The target was the ribonuclease P protein component from Gordonia.

Target sequence: MNAQQTSRRLVRGDFGRTIKSGARVGSRDLTIHFLRVGSAWPDAAGVRKDVALVGGPWFGLIVSKAVGNSVVRHTVARRLRAAFAYLCDSVDLGETYVVIRARPSAATASSLELGKQLVQALKKMESR

Starting nanobody, numbered sequentially along the chain: QVQLVESGGGVVQAGGSLRLSCAASGSGGYILKMAWYRQAPGNVRRLVAAIGLVSGRTNYEDSVRGRFTISRDNAENTVSLQMNSLKPEDTAIYYCNVVYFSADEDGPTDSWGQGTQVTVSS

All structures and effects on binding were computational predictions, and none was measured.

## Step 1: Y30R and S55T

In the binder's CDR1, Y30 lay against target K116 and V119 and hydrogen-bonded to Q120, while S55 in CDR2 grazed target S90. The predicted effect of Y30R with S55T was much weaker binding. No reliable pose emerged. Arginine may have been repelled by target K116, although the mutations were not separated.

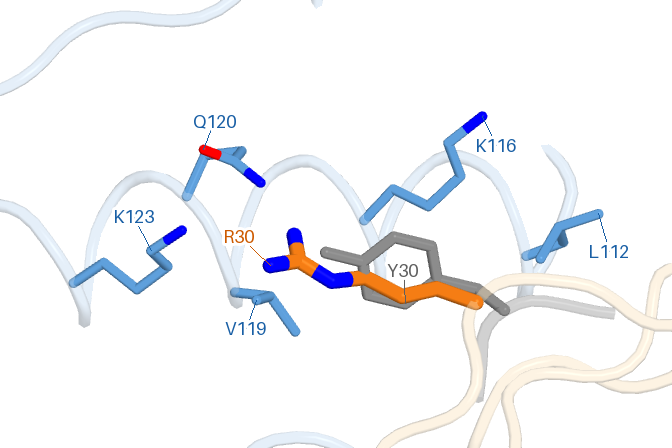
Y30R overlaid on the earlier pose near target K116, V119 and Q120, with the old side chain gray, the new one orange and target residues blue. The close-ups each come from a single predicted structure, whose polar contacts are dashed; the text goes by what most predictions agree on, which may be fewer bonds.

## Step 2: Y30Q and G107N

Y30Q replaced the same tyrosine, and G107N replaced a CDR3 glycine whose backbone hydrogen-bonded to target S111. Predicted binding was greatly reduced, and the variant could not be placed with confidence. Glutamine may have covered target V119 poorly, or asparagine may have strained the loop.

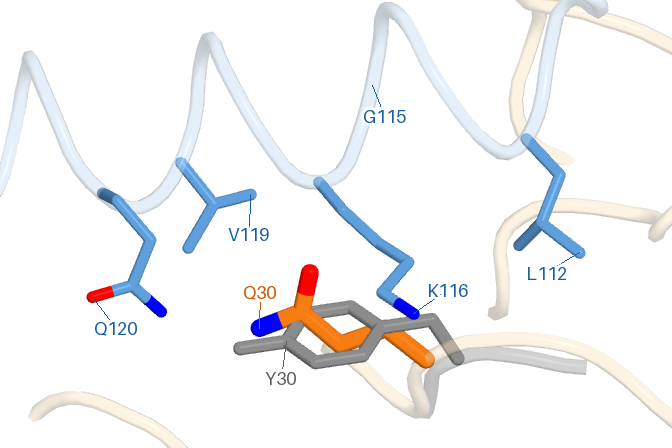
Y30Q overlaid on the earlier pose near target K116, V119 and Q120.

## Step 3: T109V

T109 in CDR3 had no lasting contact with the target. The T109V variant was predicted to bind about as well as the incumbent and was not retained. The similarly sized valine also made no steady contact, and the backbone hydrogen bond from binder E105 to target S111 disappeared at no evident cost.

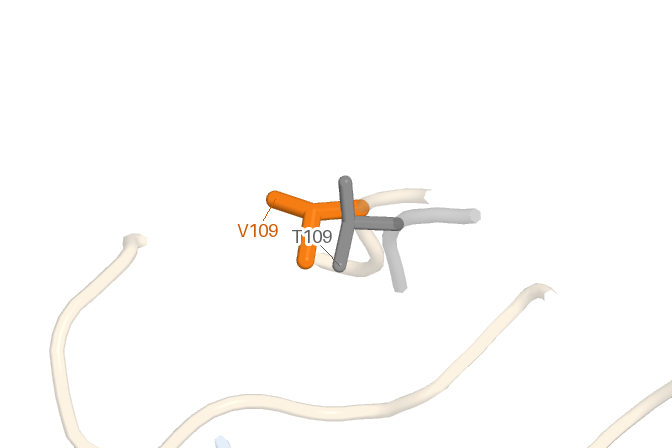
T109V, with no target residue near enough to draw.

## Step 4: L32K

L32 in CDR1 lightly touched target L87 and V119. Following L32K, the binder was expected to bind far less tightly. No dependable pose was found, perhaps because a charge was costly beside these hydrophobic residues.

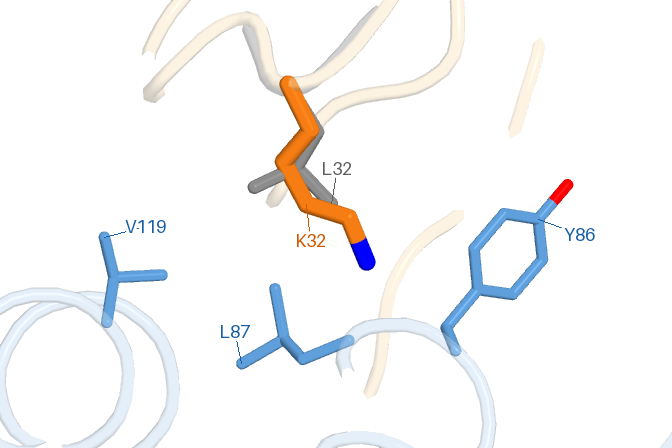
L32K overlaid on the earlier pose near target Y86, L87 and V119.

## Step 5: F101E and E105I

In CDR3, F101 rested on target A83, L87, L112 and G115, and the E105 backbone bonded to target S111. With F101E and E105I introduced, the computed verdict was severe impairment. The binding mode was uncertain. Placing a carboxylate on a nonpolar patch was a plausible cause, though E105I may have contributed.

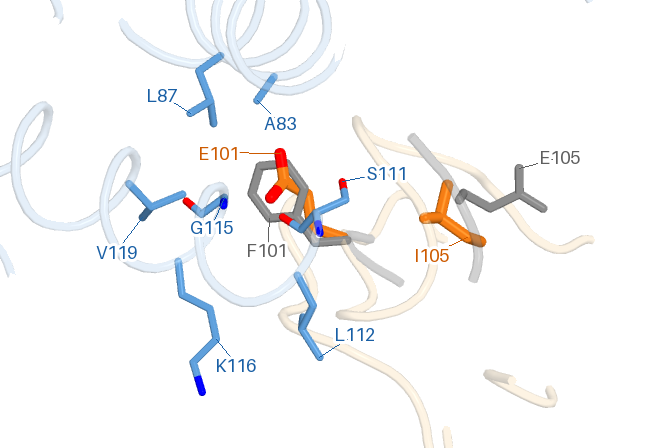
F101E and E105I overlaid on the earlier pose near target A83, L87, S111 and L112.

## Step 6: G29V and E105A

G29 in CDR1 brushed target L112, and E105 held its backbone bond to target S111. Taken together, G29V and E105A appeared to favor binding in the model, and the variant became the incumbent. Both new residues kept those interactions, while binder A103 stopped packing on target L112. The contacts did not explain the gain.

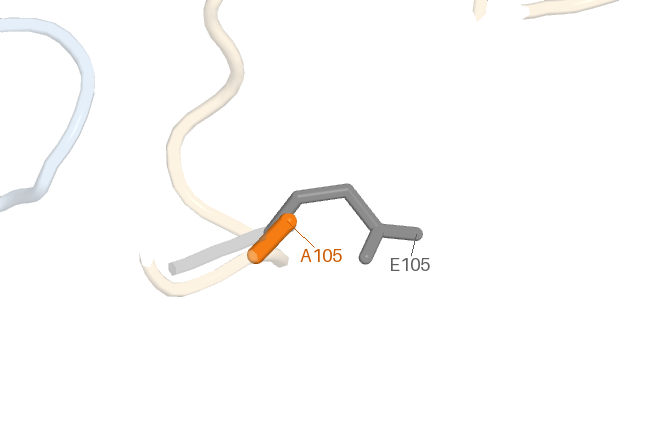
E105A, with no target residue near enough to draw.

## Step 7: F101L and S102R

F101 covered the nonpolar patch, and its neighbor S102 skimmed target S111 and L112. The expected effect of F101L with S102R was a large weakening of binding. L101 packed only on target G115, and R102 remained marginal. Binder L32 shifted from target Y86 to L87, and binder A103 regained target L112. Leucine was probably too small to stand in for the ring, although arginine's part was unresolved.

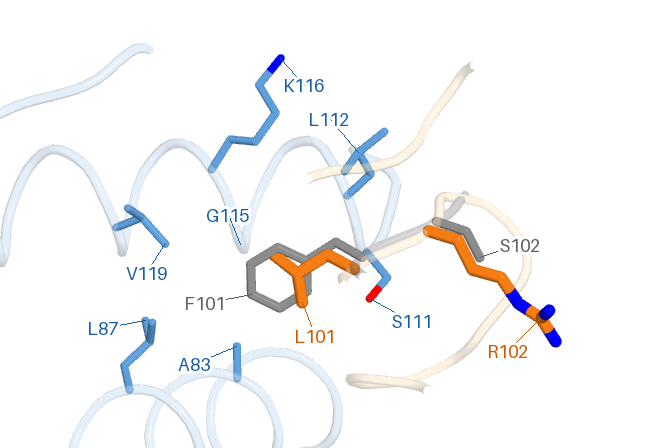
F101L and S102R near target A83, L87, S111, L112 and G115.

## Step 8: T58I, A103D and A105G

T58 in CDR2 had no steady target contact. In CDR3, A103 grazed target S110 and L112, and the A105 backbone bonded to target S111. Predicted binding improved after T58I, A103D and A105G, and all three were carried forward.

D103 hydrogen-bonded to target S110 and packed on L112, while I58 made no steady contact. G105 lost the backbone bond, and binder P108 left target A83. The aspartate's pairing with a serine offered the clearest explanation, but its effect was not isolated.

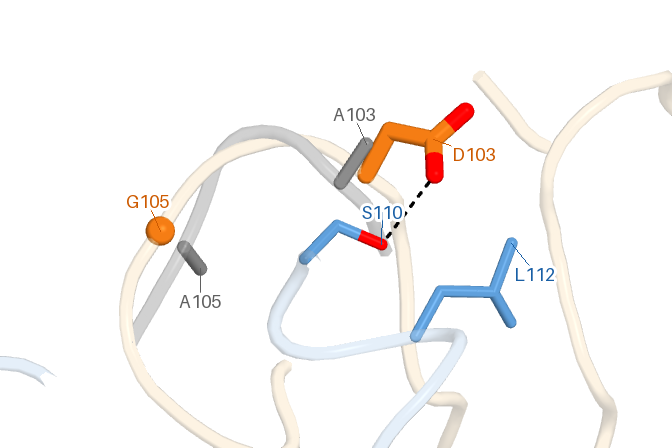
A103D and A105G near target S110 and L112.

## Step 9: K33W and R57L

K33 in CDR1 lightly contacted target Y86, and R57 in CDR2 hydrogen-bonded to the backbone of target D89. The K33W and R57L variant was predicted to bind far less avidly than the incumbent. It had no trustworthy pose. Leucine could not supply arginine's side-chain bond, and tryptophan may have crowded the interface.

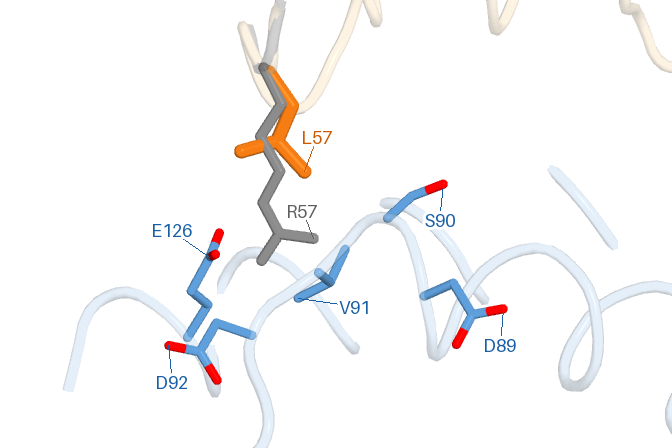
R57L overlaid on the earlier pose near target D89 and S90.

## Step 10: Y30F and S55D

Y30 now packed on target L112, K116 and V119, and S55 hydrogen-bonded to the backbone of target S90. Following Y30F and S55D, the binder was expected to bind less tightly. F30 kept target K116 and V119 but lost L112, and D55 merely brushed S90. Either loss could have mattered, and an ionized aspartate cannot donate a hydrogen bond as serine can.

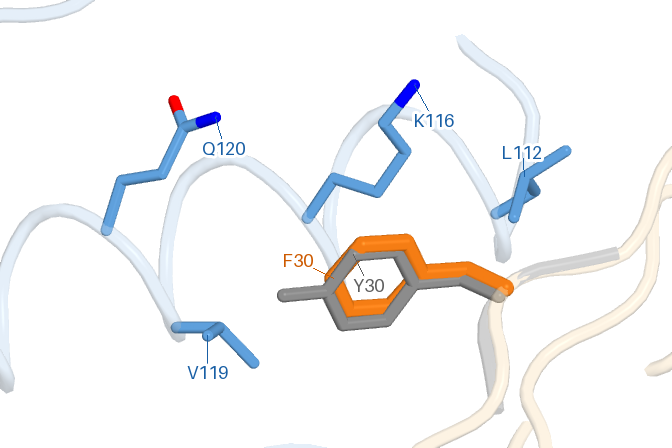
Y30F near target L112, K116, V119 and Q120.

## Step 11: R57L, G105F and D106F

R57 bonded to the target D89 backbone, G105 grazed target R79 and S111, and D106 formed salt bridges with target R78 and R79. With R57L, G105F and D106F introduced, the computed verdict was impairment.

F106 still lay against the arginines, but the salt bridges were gone, as were the bonds made by binder R57 and G107. Both new phenylalanines gained backbone bonds to target S111, and binder D103 bonded to the target L112 backbone. These additions apparently could not offset the lost polar interactions.

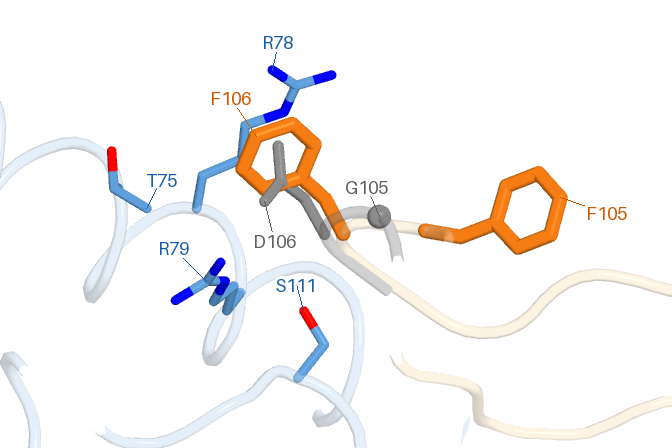
D106F and G105F near target R78, R79 and S111.

## Step 12: S55F and F101Y

S55 bonded to the target S90 backbone, and F101 sat on target A83, L112 and G115. As a pair, S55F and F101Y appeared to disfavor binding strongly in the model.

Y101 kept the same partners, F55 traded the hydrogen bond for packing on target S90, V91, L122 and K123, and binder K33 settled against target Y86. Contacts alone did not account for so large a decline. The lost bond or a hydroxyl in nonpolar surroundings may have contributed.

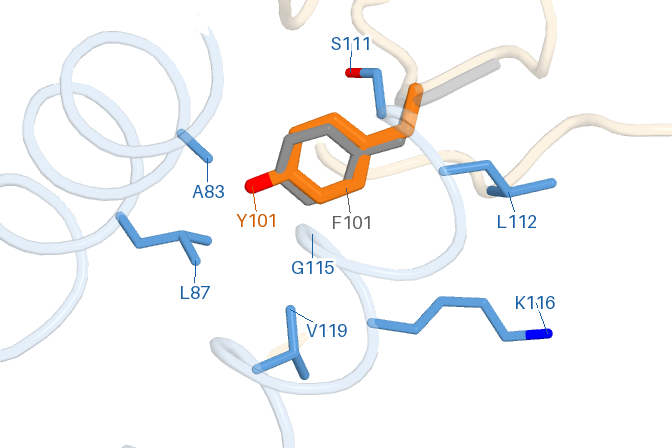
F101Y near target A83, L87, L112 and G115.

## Step 13: G52N

G52 in CDR2 made no persistent target contact. The predicted effect of G52N was stronger binding, and the mutation was kept. N52 hydrogen-bonded to target S90, and binder V54 began packing on that serine. The small amide presumably supplied a polar partner that glycine could not.

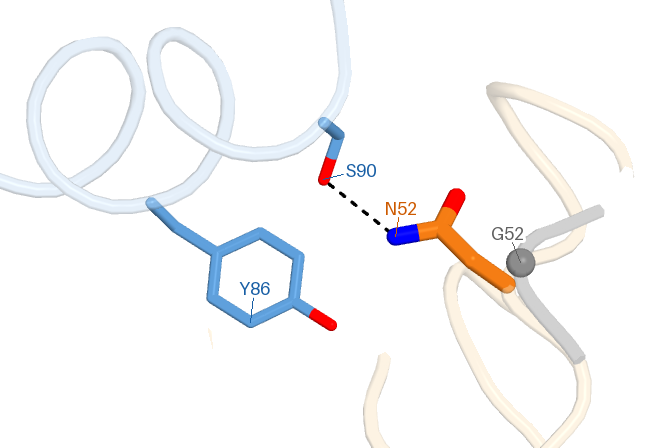
G52N near target Y86 and S90.

## Step 14: G28R and T109V

G28 in CDR1 only brushed target L112, and T109 still had no steady contact. Predicted binding improved after G28R and T109V, giving a new incumbent.

R28 lay along target L112 and formed a salt bridge with E113. Binder D103 added packing on target S110, while binder Y30 released target L112. Arginine was the probable source of the gain, since V109 made no steady contact and had been neutral alone in an earlier background.

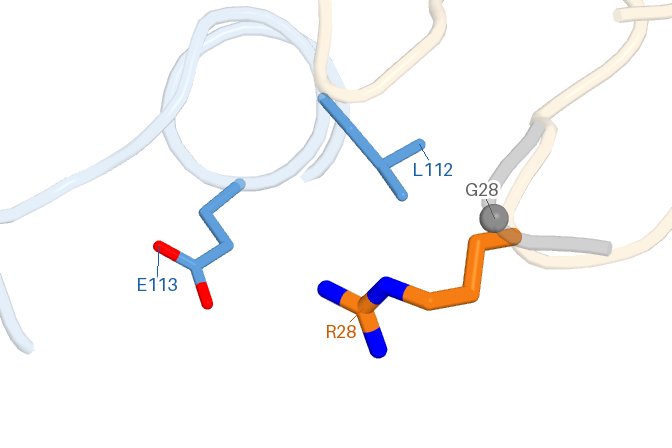
G28R near target L112 and E113.

## Step 15: Y30I, N52I and P108G

Y30 packed on target K116 and V119, N52 bonded to target S90, and P108 in CDR3 rested on target A82 and Y86. The variant carrying Y30I, N52I and P108G was expected to bind much less avidly than the incumbent.

I30 exchanged target V119 for L112, I52 packed on S90 without bonding, and G108 replaced proline's packing with a backbone bond to Y86. Binder R28 lost its contacts, and binder V54 moved from target S90 to V91. The damage probably had several sources.

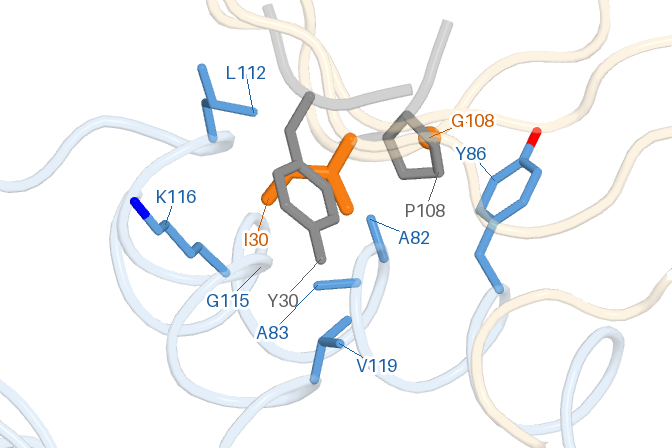
Y30I and P108G near target A82, Y86, L112, K116 and V119.

## What the predictions favored

The best design came from step 14 and carried G28R, G29V, G52N, T58I, A103D, E105G and T109V. Its interface was confidently modelled, and it was predicted to bind far better than the starting nanobody.

Final sequence: QVQLVESGGGVVQAGGSLRLSCAASGSRVYILKMAWYRQAPGNVRRLVAAINLVSGRINYEDSVRGRFTISRDNAENTVSLQMNSLKPEDTAIYYCNVVYFSDDGDGPVDSWGQGTQVTVSS

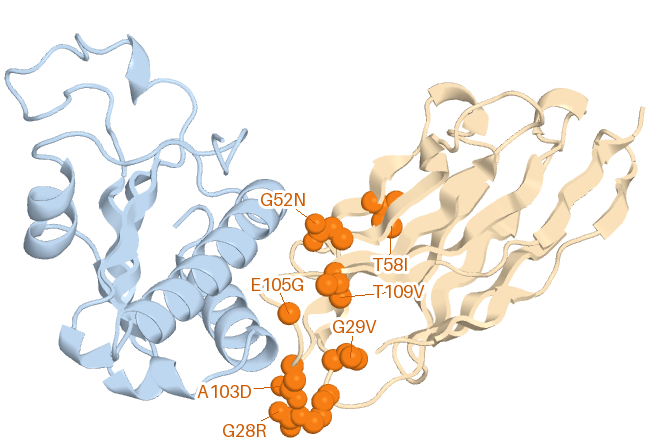
The final complex, with the target pale blue, the binder pale orange and side chains differing from the start as orange spheres.

The predictions favored a hydrophobic center on the target's helices: binder F101 over target A83, L87, L112 and G115, binder Y30 against target K116 and V119, and binder L32, V99 and P108 around target Y86. Every variant replacing Y30 or F101 fared worse, even with another aromatic residue, although each also carried other mutations.

Around that center, the models preferred matched polar groups. Acidic binder D106 faced target R78 and R79, and basic binder R28 faced target E113. Binder N52 and D103 hydrogen-bonded to target S90 and S110, respectively, while the backbones of binder S102 and G107 engaged target L112 and S111.

The predictions argued against a positive charge at binder position 32 and, less directly, against charged, polar or smaller side chains at 30 and 101. They also discouraged trading the polar groups at binder positions 52, 55, 57 and 106 for hydrophobic bulk.